# Nanobody substitutions against the helical face of YhbY

A serine near the end of a helix sat at the heart of this site, where the starting nanobody reached its backbone with both a side chain and a stretch of main chain. It belonged to the target, the bacterial ribosome assembly RNA-binding protein YhbY.

Target sequence: MKLNPSSLSSKQVKHLRALAHSIKPLLLVGKNGLTETFIQQTQKTLEDHELVKVKIIPTSSEVIKDVAEVLEKSVPCHIAQKIGKTIVIYNQREKDPVIVLPK

Starting nanobody: EVQLQESGGGLVQAGGSLRLSCAASGSKLLIYAAGWYRQAPGKQREVVAVISFVGKTEYVDSVKGRFTISRDNAKNTVYLQMNSLKPEDTAVYYCNVFLVRGGILDEWGKGTLVTVSS

Co-folded model of the target and the binder:
């Protein structure tokens, strides 16, 4: 049983990665890590923007794989990209979705 | 070390209710996601309910409307309220939690027996 009932296809993931190339990180993982407040902020940011870039800043001891898995399961959300210290996350907005995914 | 303490199981008549609790021991732990699973004799373990950190839930169809998963993040405790119990709900119920402590940890409780008599 999954809290995120549908997976993204390869075409959809590539589309999201292309869109994410030019966006700035709106969420930063700092020395305090993956706090309750951070998870709640992540949910709200995804509701506002659908596609969000998360950056793990140098003062953080968090490992990108752990951060991605925590976000995927806890918010929950889709992981479109993991590269360096950056994670691209996505949720389609229930009301007034903006991003159109390819079929 | 993280340990899970399950409680609330027992013998109940059909139509009755039970509330299971699963408390994670340890300071400064966050349960990022959790679930309840059950295993009846001779059957495979099946998922019953799952809950995210933000409170999003999913249920197996056979318990929808009767069971409610919930969590208290301050207490690191996960609950399963089981109403309108049926003999087919008889099983050992296991708590599962997802957390991060030096790496990814999927922790399981030891199980609590629920017996529903007809």
């Amino acid at each position: 049983m999954k809290l995120n009932p549908s997976s993204l296809s390869s075409k959809q993931v590539k589309h999201l990665r292309a869109l994410a190339h030019s966006i700035k990180p709106l969420l930063l993982v700092g020395k305090n890590g993956l706090t309750e407040t951070f998870i709640q902020q992540t949910q709200k940011t995804l509701e506002d923007h659908e596609l969000v870039k998360v950056k793990i800043i140098p003062t953080s001891s968090e490992v990108i794989k752990d951060v991605a898995e925590v976000l995927e399961k806890s918010v929950p959300c889709h992981i479109a990209q993991k590269i360096g210290k950056t994670i691209v996350i996505y949720n389609q907005r229930e009301k007034d979705p903006v991003i159109v995914l390819p079929k | 070390e993280v340990q899970l303490q399950e409680s609330g199981g027992g013998l109940v008549q059909a139509g009755g209710s039970l509330r299971l609790s699963c408390a994670a021991s340890g300071s400064k732990l966050l349960i990022y996601a959790a679930g309840w699973y059950r295993q009846a004799p001779g059957k495979q373990r099946e998922v019953v309910a799952v809950i995210s950190f933000v409170g999003k839930t999913e249920y197996v169809d056979s318990v929808k409307g009767r069971f409610t998963i919930s969590r208290d993040n301050a207490k690191n405790t996960v609950y399963l309220q089981m109403n309108s119990l049926k003999p087919e709900d008889t099983a050992v119920y296991y708590c599962n939690v997802f957390l991060v402590r030096g790496g990814i940890l999927d922790e399981w409780g030891k199980g609590t027996l629920v017996t529903v008599s007809s």

All structures and binding outcomes here were model predictions, and none was measured. Residues were numbered sequentially along each chain, without an antibody numbering scheme.

That serine was Ser74. Around it lay the target's helical residues Glu36, Ile39, Gln43, Asp66, Glu69, Val70 and Lys73, bordered by Met1, Leu3, Leu34 and Pro76 in loops. Each design carried one nanobody substitution and was compared with the baseline, meaning the best design up to that point.

## Ser52→Asp

Ser52, in CDR2, hydrogen-bonded to the backbone of the target's Ser74. With aspartate there, the design ranked far lower, and no reliable binding mode emerged. Aspartate cannot donate a hydrogen bond as a hydroxyl does, and its charge was probably costly so close to the target backbone.

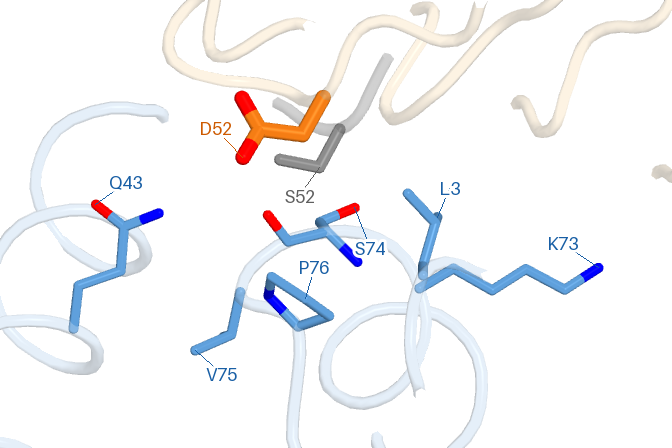
Ser52→Asp near target Lys73, Ser74, Val75 and Pro76, with the old side chain gray, the new one orange and target residues blue. These views use one predicted model apiece and draw its polar contacts as dashes; the description keeps to bonds found in a majority of the models.

## Ala33→Asp

Ala33 of CDR1 rested against the target's Lys73. The aspartate design ranked far lower and could not be placed with confidence. An acid beside a lysine looks attractive on paper, but a salt bridge needs room and suitable geometry, which this spot may have lacked.

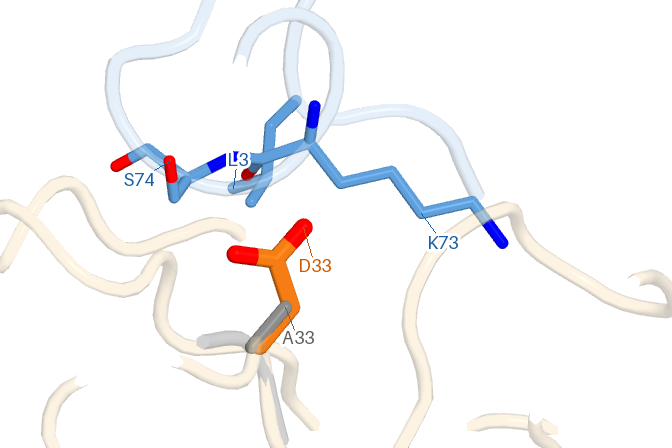
Ala33→Asp, overlaid on the earlier pose, with target Leu3, Lys73 and Ser74.

## Ser52→Val

Valine replaced the CDR2 serine that bonded to the backbone of target Ser74. This design ranked lower, and its position on the target was uncertain. Valine avoided a charge, but it removed the hydroxyl and added a branch, either of which could have spoiled the fit.

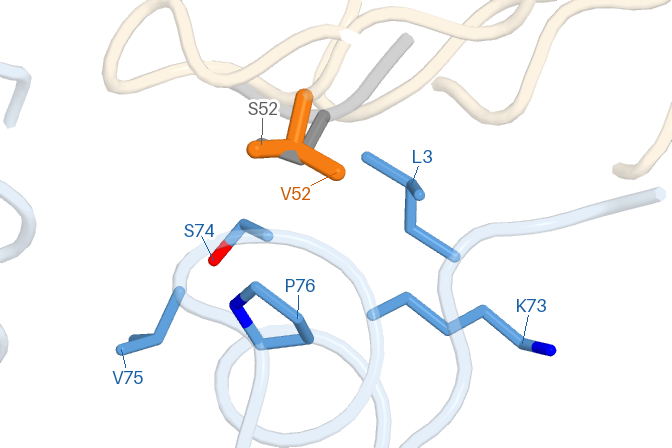
Ser52→Val with target Leu3, Lys73, Ser74, Val75 and Pro76.

## Lys56→Met

Lys56 in CDR2 lay against the target's Pro76. Methionine ranked lower and left the docking unresolved. It offered a similarly long, flexible chain, so the lysine's charged tip may have mattered, although the contacts showed no partner for it.

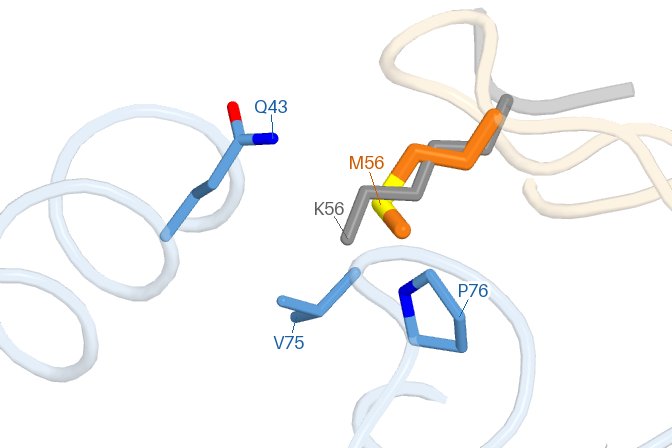
Lys56→Met with target Gln43, Val75 and Pro76.

## Arg101→Ser

Arg101 sat in CDR3 and made no consistent contact with the target. Changing it to serine gave a design that ranked far higher and became the baseline. Ser101 did not engage the target either, so the contacts left the gain unexplained. A small side chain may have let the loop settle into a better shape.

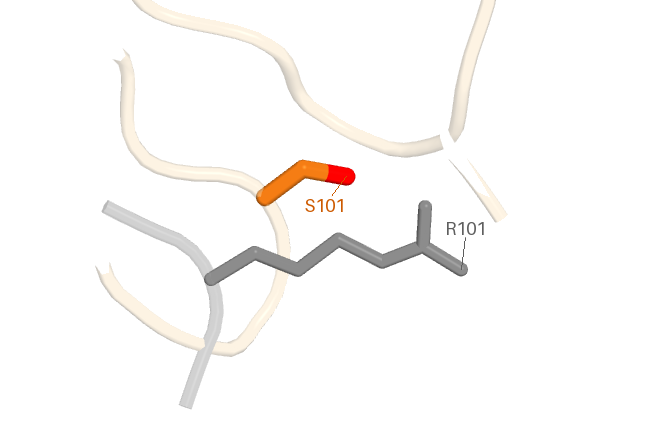
Arg101→Ser, with the earlier binder overlaid on the new pose and no target residue close enough to draw.

## Ala34→Thr

Ala34, in CDR1, had no steady partner on the target. Threonine ranked far lower than the Ser101 baseline, while likewise making no lasting contact. This position usually faces into a nanobody's core, so a branched, polar side chain might have disturbed the support beneath the loop.

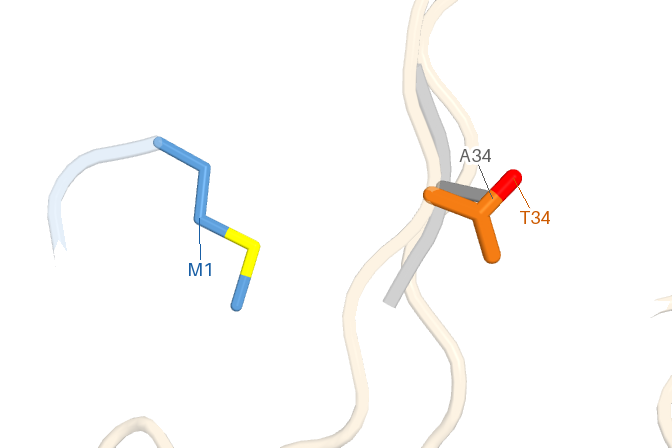
Ala34→Thr with target Met1.

## Ser52→Gly

In the current baseline, Ser52 still nestled against target Ser74, though the hydrogen bond was no longer evident. Removing its side chain produced a far lower ranking and no dependable pose. Taken with aspartate and valine, glycine suggested that smallness alone was insufficient: the position seemed to need serine's combination of compact size and neutral polarity.

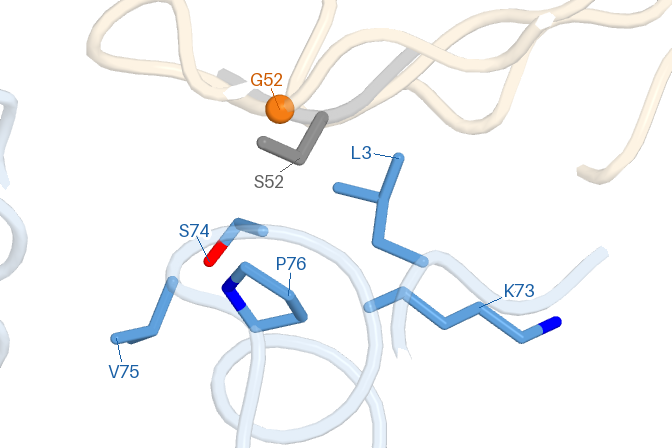
Ser52→Gly with target Leu3, Lys73, Ser74, Val75 and Pro76.

## Gly35→Asp

Gly35, at the end of CDR1, formed no regular contact with the target. The aspartate version ranked far lower. Asp35 found no partner, and the nanobody's Tyr32 lost its contact with target Ile39. Inserting a charged side chain where there had been none plausibly shifted the neighbouring binding residues.

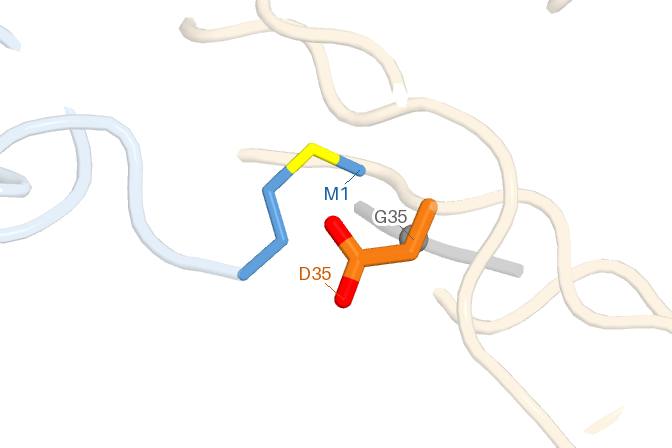
Gly35→Asp with target Met1.

## Ala34→Tyr

Tyrosine was placed at Ala34, the CDR1 position without a consistent target contact. Again the design ranked far lower, and the ring gained no steady hold on YhbY. The contacts offered no explanation, but both threonine and tyrosine fitted the idea of limited room within the nanobody itself.

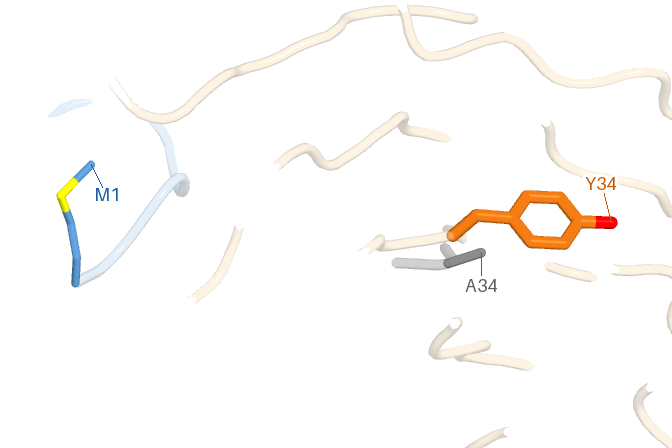
Ala34→Tyr with target Met1.

## Ala33→Val

Ala33, which touched target Lys73, was enlarged to valine. The result ranked far lower even though Val33 still touched that lysine. Since a charged and a nonpolar replacement had both fared badly, size was the likeliest shared problem. Keeping a contact did not guarantee keeping a good fit.

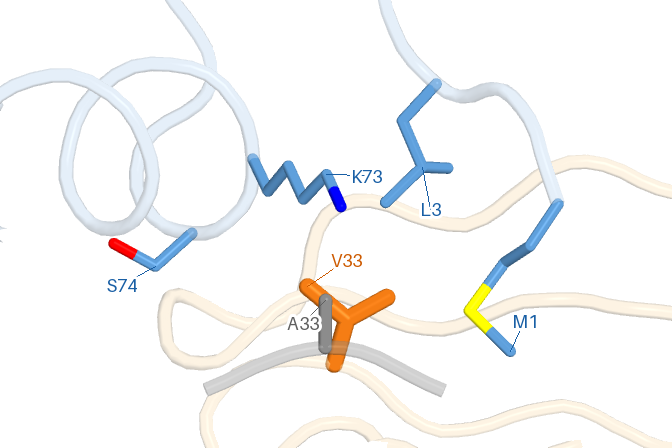
Ala33→Val with target Met1, Leu3, Lys73 and Ser74.

## Phe53→Leu

Phe53 in CDR2 pressed against the target's Glu36, Ile39 and Ser74, and formed a backbone-to-backbone hydrogen bond with Ser74. Leucine ranked higher and was carried forward alongside Ser101.

Leu53 preserved all of those interactions. In addition, the nanobody's Val54 reached target Gln40, and its framework residue Asn73 hydrogen-bonded to target Glu36. The smaller hydrophobic side chain probably let this edge of the nanobody sit closer to the helix.

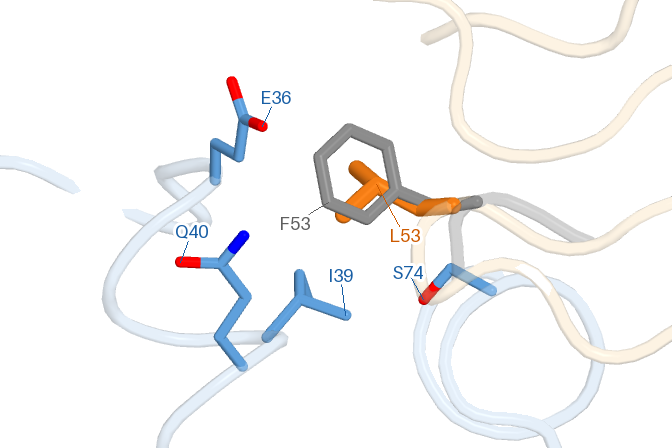
Phe53→Leu with target Glu36, Ile39, Gln40 and Ser74.

## Leu30→Phe

Leu30 of CDR1 leaned on the target's Thr35 and Glu36. Phenylalanine ranked far lower, with no well-defined complex. A rigid ring may have been too bulky where the target's loop entered the helix, echoing the preference for leucine at nanobody position 53 on the same patch.

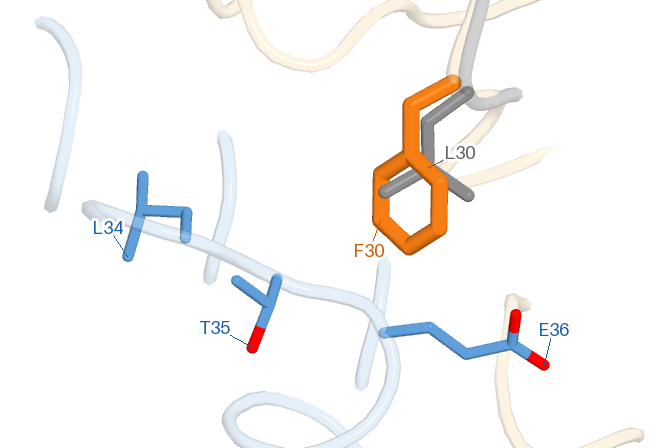
Leu30→Phe, overlaid on the earlier pose, with target Leu34, Thr35 and Glu36.

## Tyr32→Asn

Tyr32 in CDR1 hydrogen-bonded to the backbone of target Leu34 and contacted Leu34, Ile39, Val70 and Ser74. Asparagine sent the design far lower in the ranking, and the binding mode became uncertain. Although capable of hydrogen bonding, it was probably too short and too polar to replace a ring lying between the helices.

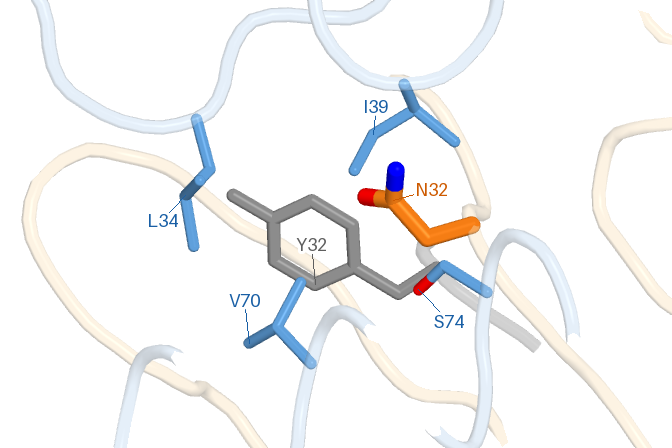
Tyr32→Asn with target Leu34, Ile39, Val70 and Ser74.

## Gly103→Arg

Gly103 was a CDR3 residue with no persistent target contact. The arginine design ranked higher and took over as the baseline, retaining Ser101 and Leu53.

Arg103 had no steady partner either, so the reason was unclear. It might have restrained the loop or felt a distant attraction to the target's acidic residues. Net charge alone was a poor explanation, because removing the arginine at nanobody position 101 had also helped.

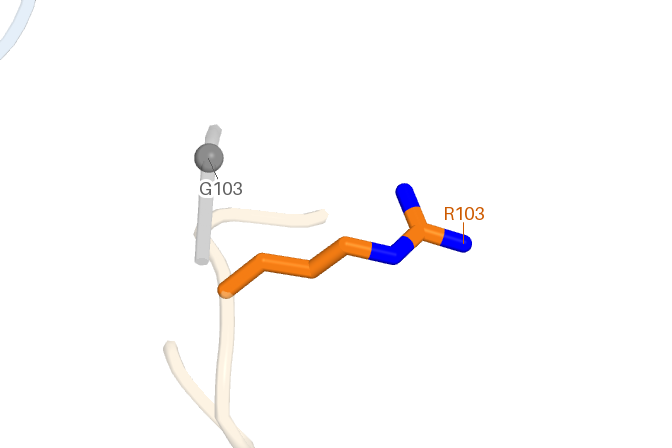
Gly103→Arg, with the earlier binder overlaid on the new pose and no target residue near enough to show.

## Val54→Gln

Val54 in CDR2 sat against the target's Gln40 and Gln43. Glutamine ranked far lower. It still touched both residues, but other interactions disappeared: nanobody Leu30 with target Thr35, nanobody Glu58 with target Met1, and the hydrogen bond from nanobody Asn73 to target Glu36. Losses this widely spread suggested that the longer side chain had tilted the whole binder.

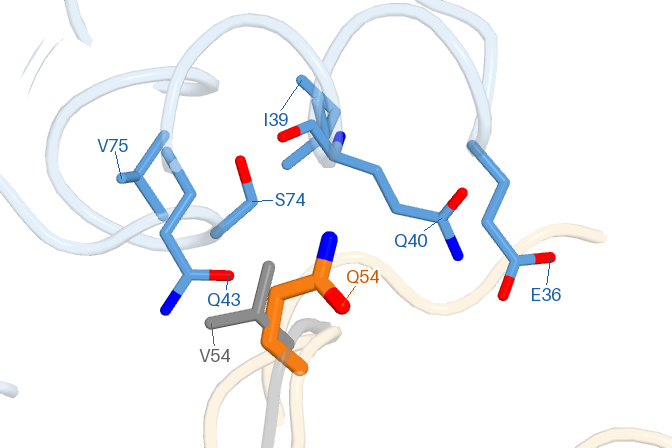
Val54→Gln with target Glu36, Ile39, Gln40, Gln43, Ser74 and Val75.

## Ile104→Asn

Ile104 in CDR3 contacted the target's Asp66 and Val70. With asparagine the design ranked about level, so the baseline kept isoleucine.

Asn104 stayed against Asp66 and hydrogen-bonded to its backbone and to target Glu69, while nanobody Tyr32 regained a contact with target Ile39 that the baseline lacked. The position no longer touched Val70, however. The new polar bonds may simply have offset the lost hydrophobic contact.

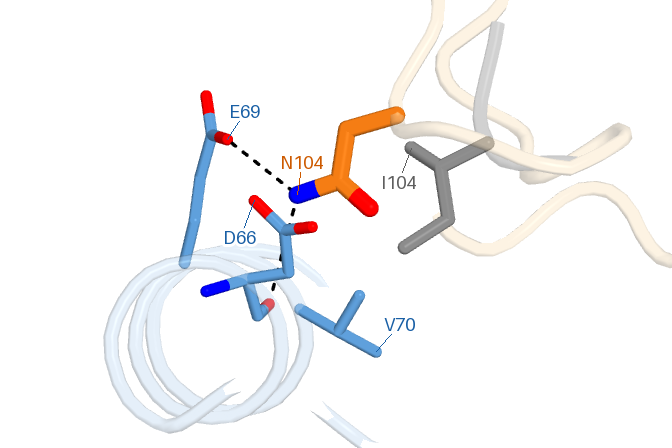
Ile104→Asn with target Asp66, Glu69 and Val70.

## Tyr32→Glu

In this baseline, Tyr32 bonded to the backbone of target Leu34 and lay against Leu34, Val70 and Ser74. The glutamate design ranked far lower and yielded no trustworthy placement. Like asparagine, it lacked the aromatic ring, the likeliest common cause, and it also brought a charge into largely nonpolar surroundings.

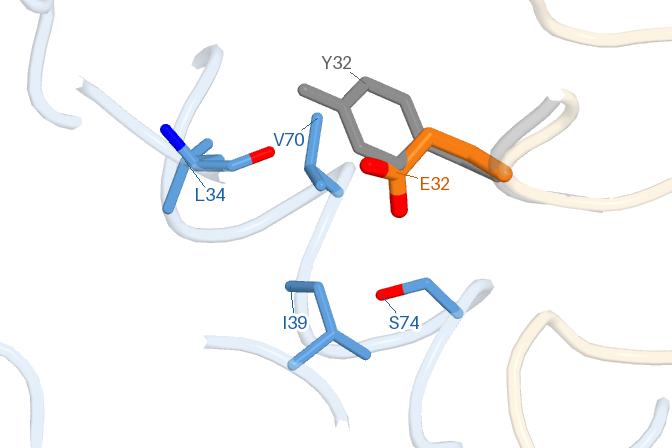
Tyr32→Glu, overlaid on the earlier pose, with target Leu34, Ile39, Val70 and Ser74.

## Ile104→Tyr

Ile104, still resting on target Asp66 and Val70, was changed to tyrosine. This design ranked higher and became the baseline.

Tyr104 kept both contacts and extended to target Glu62, which it touched and hydrogen-bonded to. Nanobody Tyr32 also recovered target Ile39, but that had happened with asparagine too, without a gain. The advantage more likely came from adding a polar bond while keeping the hydrophobic contact with Val70.

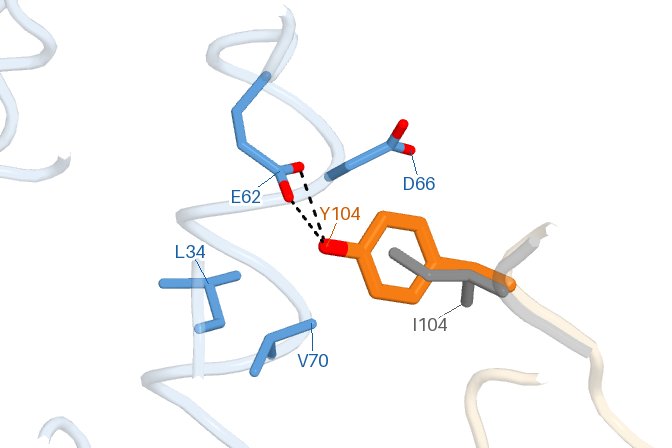
Ile104→Tyr with target Leu34, Glu62, Asp66 and Val70.

## What this target wanted from a binder

The best design carried Phe53→Leu/Arg101→Ser/Gly103→Arg/Ile104→Tyr. It ranked far higher than the starting nanobody, and its interface was predicted with confidence.

Best design: EVQLQESGGGLVQAGGSLRLSCAASGSKLLIYAAGWYRQAPGKQREVVAVISLVGKTEYVDSVKGRFTISRDNAKNTVYLQMNSLKPEDTAVYYCNVFLVSGRYLDEWGKGTLVTVSS

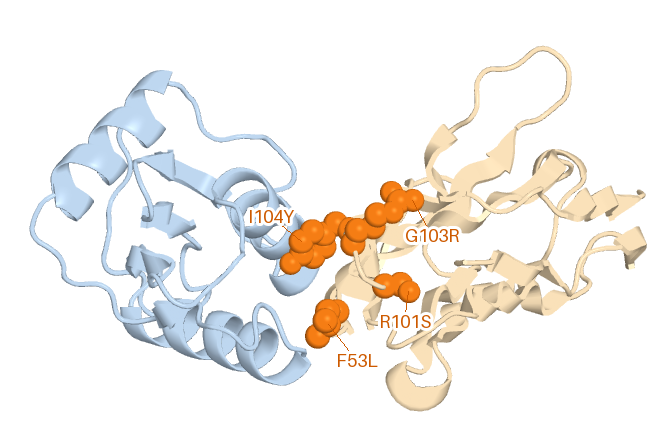
The whole final complex, with the target pale blue, the nanobody pale orange and the substituted side chains as orange spheres.

The predictions favored an aromatic anchor with a hydrogen-bonding tip at nanobody position 32, where tyrosine lay among target Leu34, Ile39, Val70 and Ser74. Around target Ser74 and Lys73 they favored small side chains, Ser52 and Ala33. Along the helix from Glu36 to Gln43 they favored moderate aliphatic residues, Leu30, Leu53 and Val54, with the main chain of Leu53 bonded to target Ser74.

At the acidic edge near target Glu62 and Asp66, the preferred residue was Tyr104, which combined a nonpolar ring with a hydrogen-bond donor. Lys56 was favored over methionine beside target Pro76. The nanobody's Phe98 also covered target Glu69, Val70 and Lys73, while its Glu58 met target Met1 and its Asn73 bonded to target Glu36, but these were never varied.

Away from direct contact, the predictions favored Ser101 and Arg103 in CDR3 and leaving Ala34 and Gly35 small. They argued against acids at nanobody positions 32, 33, 35 and 52, extra bulk at 30, 33, 34 and 54, and giving up the ring at 32.